An arginine on a helix of the target, a GGDEF domain-containing protein from Paeniclostridium sordellii, hydrogen bonds to the backbone of a 65-residue minibinder. Beside it lie a phenylalanine and a tyrosine, bordered by charged side chains. All structures and outcomes here are computed, and none has been checked by experiment.

Target sequence: MEERLRDLSYKDILTGLYNRTYFEEKISEIKKSDSFSIGVVIGDIDGLKKVNDTLGHIEGDNFIKSIANILKETCGDKGIVFRWGGDEFISLLIDVDEDDCKKYVDKVNLVCKNRYYKNLKVSISQGYSIFNEKSDIDKVLREADFMLYKDKKEPAK

Starting binder: GKTREELIREARDFFFRNIFSLEELPAFAAFQDRLIARSGDPILARKLAELYEDGREYLEEQARQ

A model of the two together, with the target as the first chain:
């Protein structure tokens, strides 16, 4: 019972991805290692409000699931994808450097490039940074968030 | 001496470690001025001005949330 309740508390029901609670536990686990290099990639769905306003919340939920599947598929066995909030995702890429993070982001962008959902463009804004034994996860998240903000500012993707 | 890339990285690190609100932007400007004075590099000055403006806009957006 207690272990099953914990498992239910670690998953996002809509997408089947891990949630914020499990992310925090995973970071605590990673920090126990003497040496690590983790790509922290933050993503926000572009235009989810427009999807909800135009097509309703059922279709908005399907839009979220579509993005979640793209991230999970692109991540593969290299890491773990979390749904952080309503339209926010985090990917932890294991044993990677900045170039690996860029490749992941480019792959996600490539999959999204010509994809539409009910005539609305599928798009996600992204930012990343490296978390290692010499860095503070809060600083890493701020760095990724700053890059995400700049990505959101750019014209069409 | 340090490269332009290294000095830009120092400024970014300073921002992410120390600058959490609009009231703290003068400290960021002062830090950037010290880096610019040390280097004398006009390209560095332009790059740091871009970083300052990006940082200010970011903090303004965070304040609206």
């Amino acid at each position: 019972m207690e272990e099953r309740l914990r498992d239910l508390s670690y998953k996002d029901i809509l997408t089947g991805l891990y949630n914020r609670t499990y992310f925090e536990e995973k970071i605590s686990e990673i920090k126990k290692s003497d040496s690590f290099s983790i790509g922290v990639v933050i993503g926000d769905i572009d235009g989810l409000k427009k999807v909800n306003d135009t097509l309703g919340h059922i279709e908005g939920d399907n839009f979220i699931k579509s993005i979640a599947n793209i991230l999970k598929e692109t991540c593969g066995d290299k890491g773990i994808v979390f749904r952080w909030g309503g339209d926010e995702f985090i990917s932890l890429l294991i044993d990677v450097d900045e170039d690996d993070c860029k490749k992941y982001v480019d792959k996600v962008n490539l999959v999204c490039k010509n994809r539409y959902y009910k005539n609305l463009k599928v798009s996600i804004s992204q930012g990343y940074s490296i978390f290692n034994e010499k860095s503070d996860i809060d600083k890493v998240l701020r760095e990724a968030d700053f890059m995400l903000y700049k990505d959101k500012k750019e014209p069409a993707k | 001496g340090k490269t332009r890339e290294e000095l830009i990285r120092e400024a970014r690190d300073f921002f992410f470690r120390n600058i959490f609100s609009l009231e703290e932007l003068p400290a960021f400007a002062a830090f950037q001025d010290r880096l610019i004075a040390r280097s004398g590099d006009p390209i560095l000055a332009r790059k740091l001005a871009e970083l300052y403006e990006d940082g200010r806009e970011y903090l303004e957006e965070q304040a609206r949330q």

Every mutation is made in the binder and compared with the baseline, the best design up to that point.

## Trial 1: R46A

R46, in binder helix 3, makes no lasting contact with the target. What does R46A do?

Result: Computed binding goes up, and R46A is kept. A46 is also out of contact, and binder F15 stops resting against target F146, so the contacts do not explain the gain.

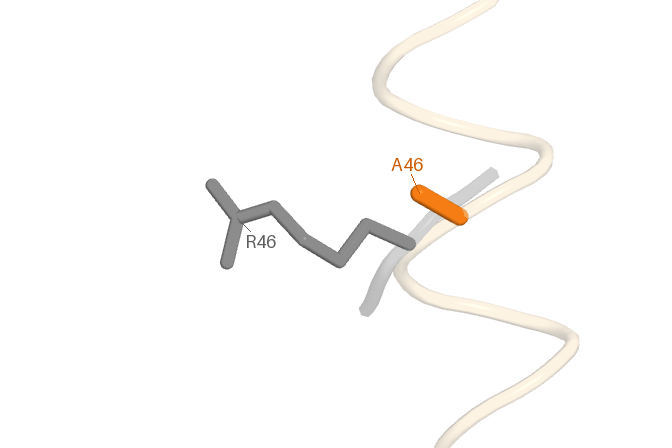
R46A, with no target residue near enough to draw; close-ups show old side chains in gray, new ones in orange and target residues in blue. The close-ups each come from a single predicted structure, whose polar contacts are dashed; the description keeps to bonds found in a majority of the models.

## Trial 2: I19Y

Binder loop residue I19 hydrogen bonds to target R142 through its backbone. How does I19Y fare?

Result: It ranks lower and is dropped. The binder cannot be placed with confidence, possibly because the loop accommodates a bulky ring poorly.

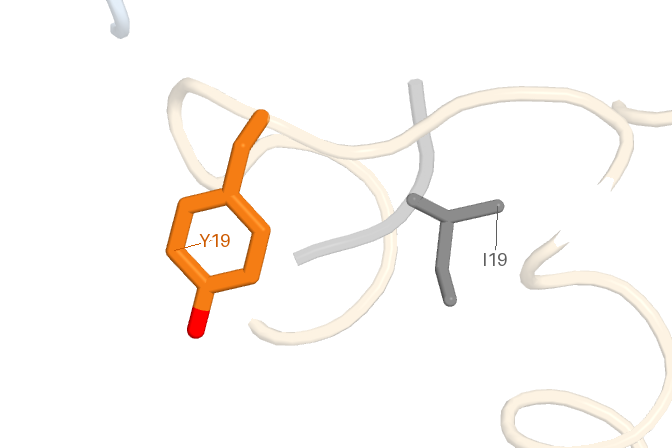
I19Y laid onto the earlier design's pose, with no target residue close enough to show.

## Trial 3: D13Y

In binder helix 1, D13 forms a salt bridge with target K139 and lies near the target's like-charged E143. What follows from D13Y?

Result: Computed binding falls sharply, and D13 stays. No reliable pose emerges. Losing the salt bridge may cost more than easing the repulsion gains.

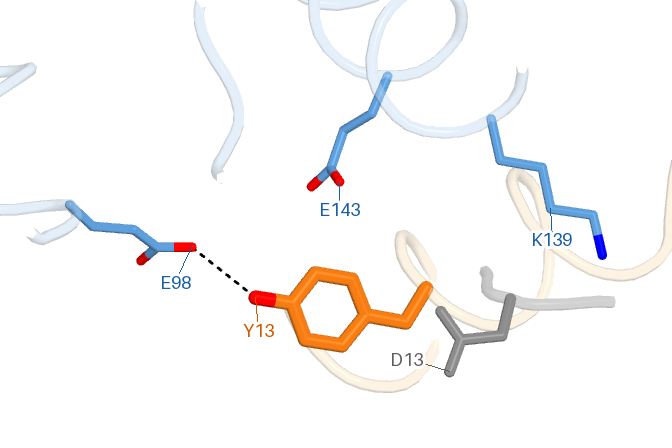
D13Y with target E98, K139 and E143.

## Trial 4: I19L/Y58F

Binder I19 has its backbone bond to target R142. Y58, in helix 3, lies against target D145, F146 and Y149 and hydrogen bonds to D145. How does I19L/Y58F compare?

Result: The pair comes out far behind in the prediction and is discarded. Its placement is uncertain. Phenylalanine lacks the hydroxyl for bonding to D145, a plausible cost, though the loop mutation may contribute.

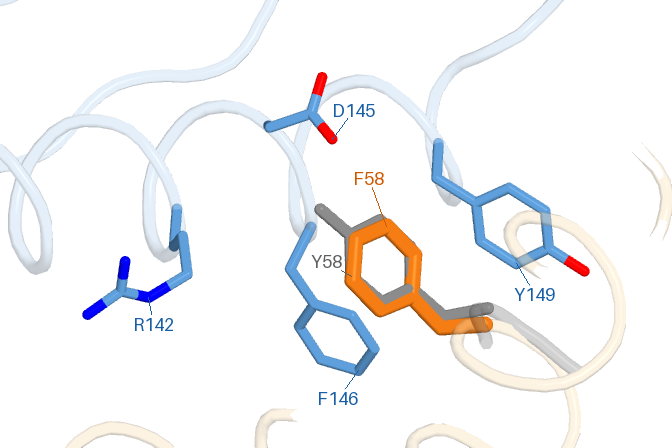
Y58F with target R142, D145, F146 and Y149.

## Trial 5: D13E/D54L/E57L

Binder D13, D54 and E57 form salt bridges with target K139, K150 and K153 respectively, and D54 also touches target F146. What happens with D13E/D54L/E57L?

Result: It scores far below the baseline, which stands. The complex cannot be modelled confidently. The leucines remove helix 3 charges that complement the lysines, a likely penalty that cannot be separated from the effect of D13E.

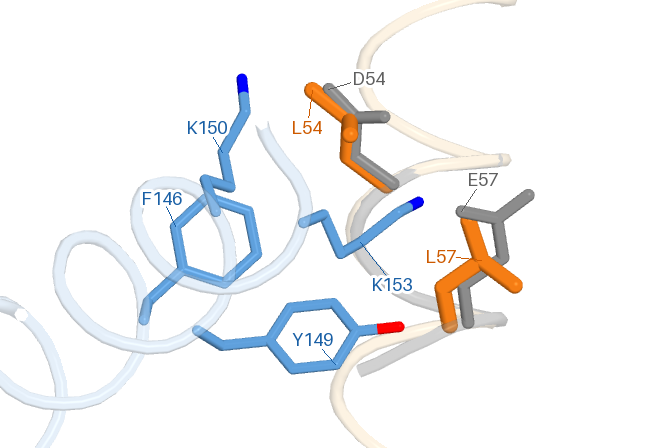
D54L/E57L laid onto the earlier design's pose, with target F146, Y149, K150 and K153.

## Trial 6: F16W/Q62N

F16, in binder helix 1, nestles among target K139, R142, E143 and F146, with a backbone hydrogen bond to R142. Q62, in helix 3, grazes target D145. Where does F16W/Q62N rank?

Result: Much lower, and neither mutation is kept. There is no dependable pose to inspect. Tryptophan may be too large for this space, although it is not tested alone.

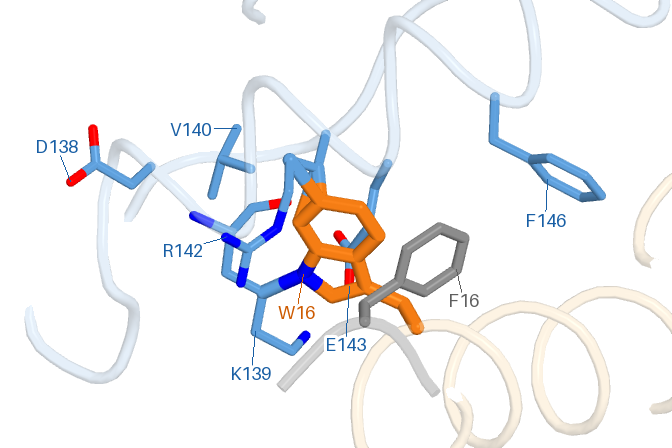
F16W among target residues including K139, R142, E143 and F146.

## Trial 7: F15W

The backbone of F15, in binder helix 1, hydrogen bonds to target R142. What is the effect of F15W?

Result: It underperforms badly in silico, so F15 remains. The binding geometry is uncertain; perhaps the larger ring disturbs the end of the helix where it meets R142.

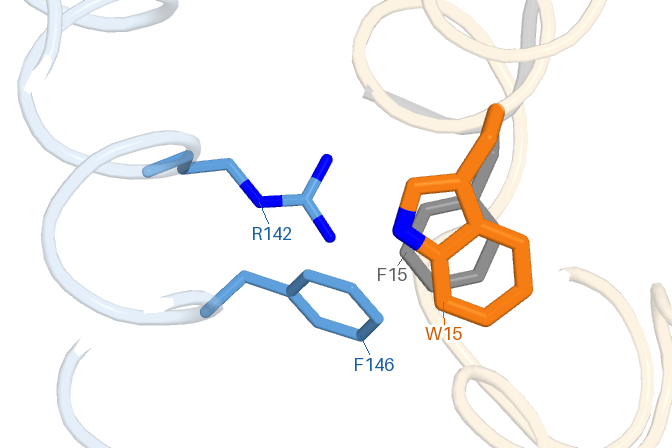
F15W with target R142 and F146.

## Trial 8: E57D/E61H

On binder helix 3, E57 pairs with target K153 and E61 leans on target Y149. What does E57D/E61H change?

Result: The pair comes out ahead in the prediction and joins the baseline. D57 keeps the salt bridge and adds packing and a hydrogen bond with Y149, which H61 also touches. The shorter acid may fit better here, but either mutation could supply the gain.

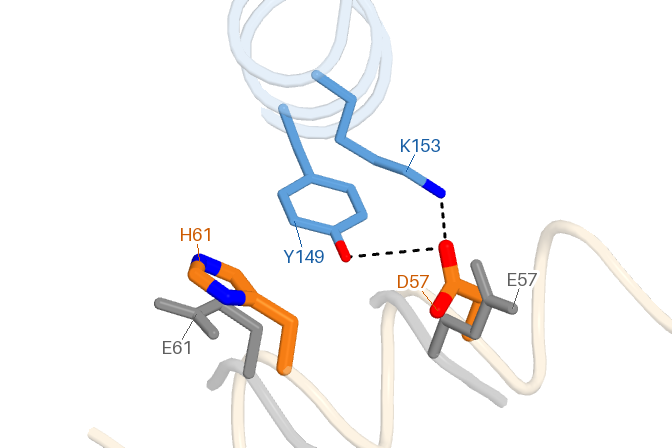
E57D/E61H with target Y149 and K153.

## Trial 9: R17L

R17, in binder helix 1, touches target K139, bringing positive charges together. How does R17L perform?

Result: It outperforms the baseline in silico and is carried forward. L17 still touches K139, probably suiting the lysine's hydrocarbon stem without repelling its charged tip.

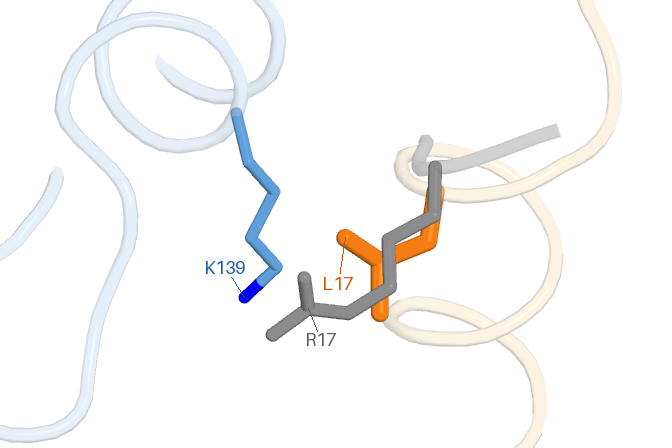
R17L with target K139.

## Trial 10: F16V

Binder F16 contacts target K139, R142, E143 and F146. What comes of the smaller side chain in F16V?

Result: Computed binding drops steeply, and F16 is retained. V16 keeps the backbone bond and its other neighbours but no longer reaches F146. Elsewhere, binder L51 meets F146, binder R12 nears the like-charged target K150, and the binder loses D13's packing against K139 and D57's hydrogen bond to target Y149. Valine seems too small, letting the interface shift.

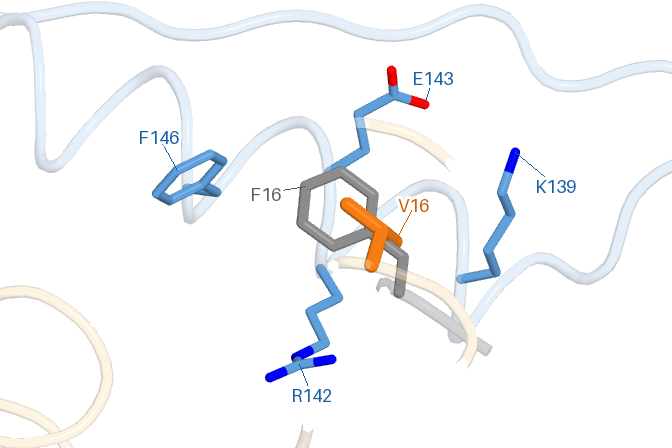
F16V with target K139, R142, E143 and F146.

## Trial 11: R56K

R56, in binder helix 3, has no stable partner on the target. Does R56K matter?

Result: The variant ranks higher and becomes the baseline. K56 has no partner either, leaving the gain unexplained by contacts.

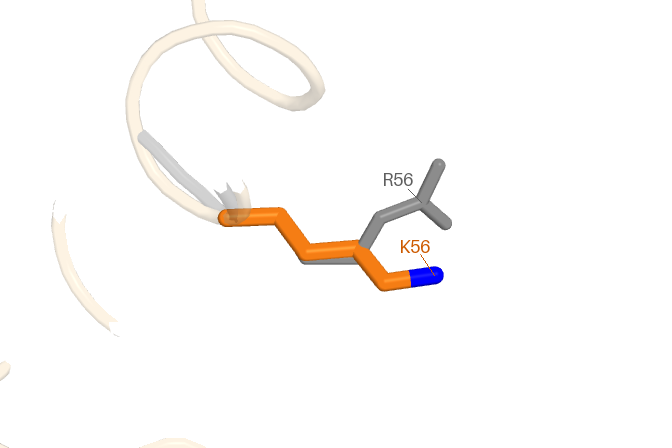
R56K, with no target residue within drawing range.

## Trial 12: Q62L

Binder Q62 only brushes target D145. What does Q62L bring?

Result: Computed binding is about level, and Q62 stays. L62 remains at the fringe of D145, suggesting a minor role. Binder F15's contact with target F146, present again in the baseline, is lost.

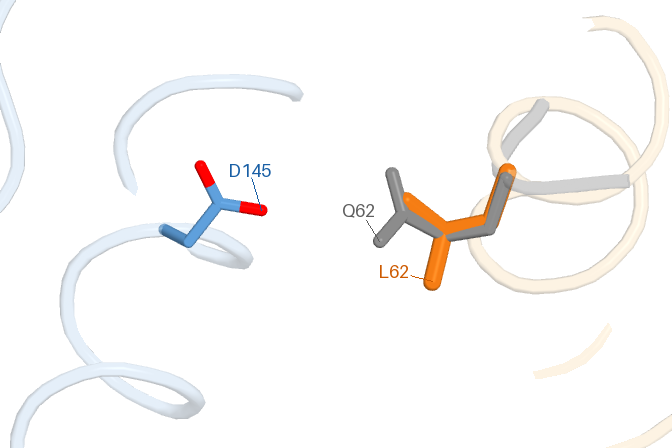
Q62L with target D145.

## Trial 13: G1S/F20Y/R38E

Binder loop residue F20 rests on target R142, while G1 at the chain's start and R38 in helix 2 make no persistent target contact. How does G1S/F20Y/R38E rank?

Result: About the same, so the baseline is unchanged. Y20 rests on R142 too, and S1 and E38 stay uninvolved. Either ring appears able to serve.

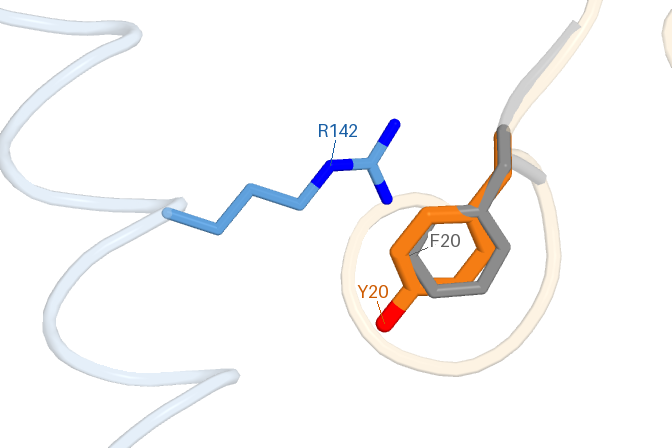
F20Y with target R142.

## Trial 14: E6Q/R12K/F20Y

In binder helix 1, E6 has no regular target contact and R12 forms a salt bridge with target E143. Binder F20 still lies on target R142. What about E6Q/R12K/F20Y?

Result: It scores above the baseline, and all three are adopted. Q6 stays out of contact, K12 only skims E143, and Y20 keeps the packing. These contacts offer no clear reason, and no single mutation can be credited.

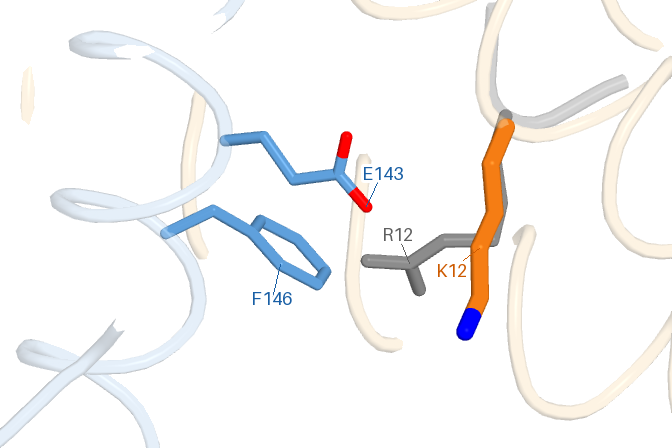
R12K with target E143 and F146.

## Trial 15: I19A

Binder I19 meets target R142 through its backbone. What happens when I19A trims the side chain?

Result: Computed binding goes down, and I19 stays. The backbone bond survives, so the contacts do not account for the loss. Since tyrosine also ranks lower, isoleucine's shape may support the loop.

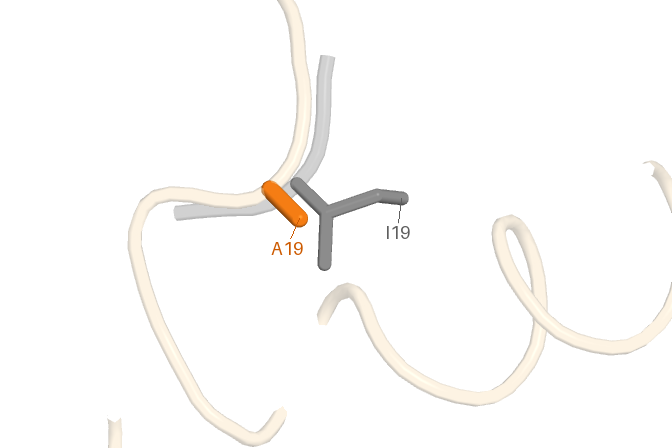
I19A, with no target residue near enough to appear.

## Trial 16: Y20D/D57W

Binder Y20 lies against target R142, while binder D57 engages target Y149 and K153. How does Y20D/D57W turn out?

Result: It falls far behind in the prediction and is set aside. No trustworthy pose is found. Losing the ring beside R142, the acid beside K153, or both could be responsible.

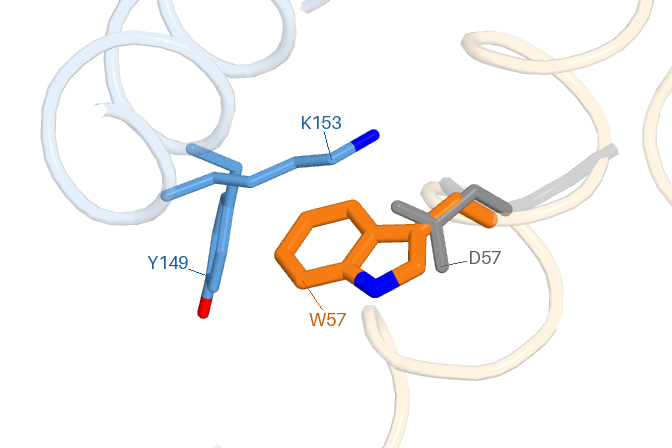
D57W with target Y149 and K153.

## Trial 17: E23D

E23, in binder helix 2, makes no sustained target contact. What does E23D do?

Result: The ranking hardly moves, and E23 is retained. D23 is likewise out of contact, and binder D13 loses its packing against target K139 at no evident cost.

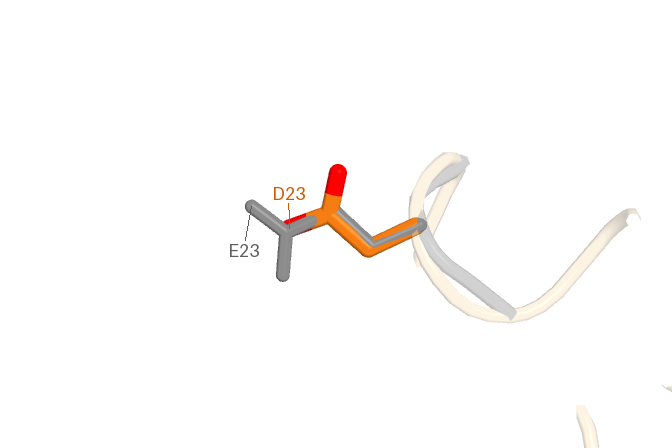
E23D, with no target residue close enough to draw.

## The final design

The best design comes from trial 14 and carries E6Q/R12K/R17L/F20Y/R46A/R56K/E57D/E61H. It ranks far above the start, and its predicted interface is confident.

Final sequence: GKTREQLIREAKDFFFLNIYSLEELPAFAAFQDRLIARSGDPILAAKLAELYEDGKDYLEHQARQ

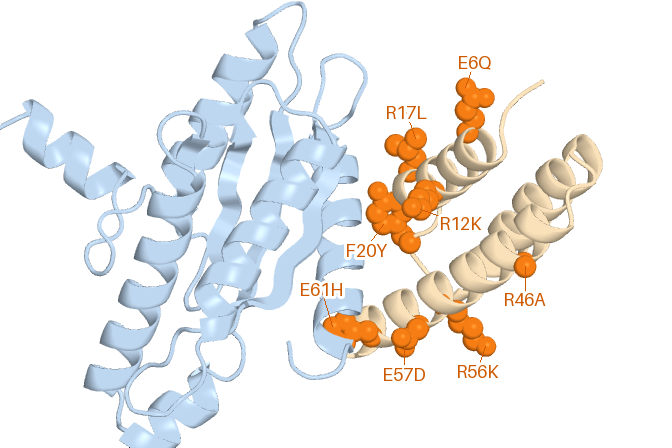
The final complex, with the target pale blue, the binder pale orange and side chains that differ from the start as orange spheres.

The predictions favor a binder that holds target R142 through the backbone of F15, F16 and I19, with an aromatic ring at binder position 20 alongside. Phenylalanine suits positions 15 and 16, both reaching target F146, and isoleucine suits 19. Beside target K139, they favor aspartate at binder position 13 and leucine over arginine at 17.

On helix 3, the favored design pairs D54 and D57 with target K150 and K153, bonds Y58 to target D145, and gathers D57, Y58 and H61 around target Y149, though the evidence here comes from combined mutations. The predictions argue against tryptophan at binder position 15, valine at 16, and tyrosine at 13 or 19, as well as trimming 19 to alanine. Less directly, they also disfavor enlarging F16 or removing the ring at 20, the hydroxyl at 58 or the acids at 54 and 57.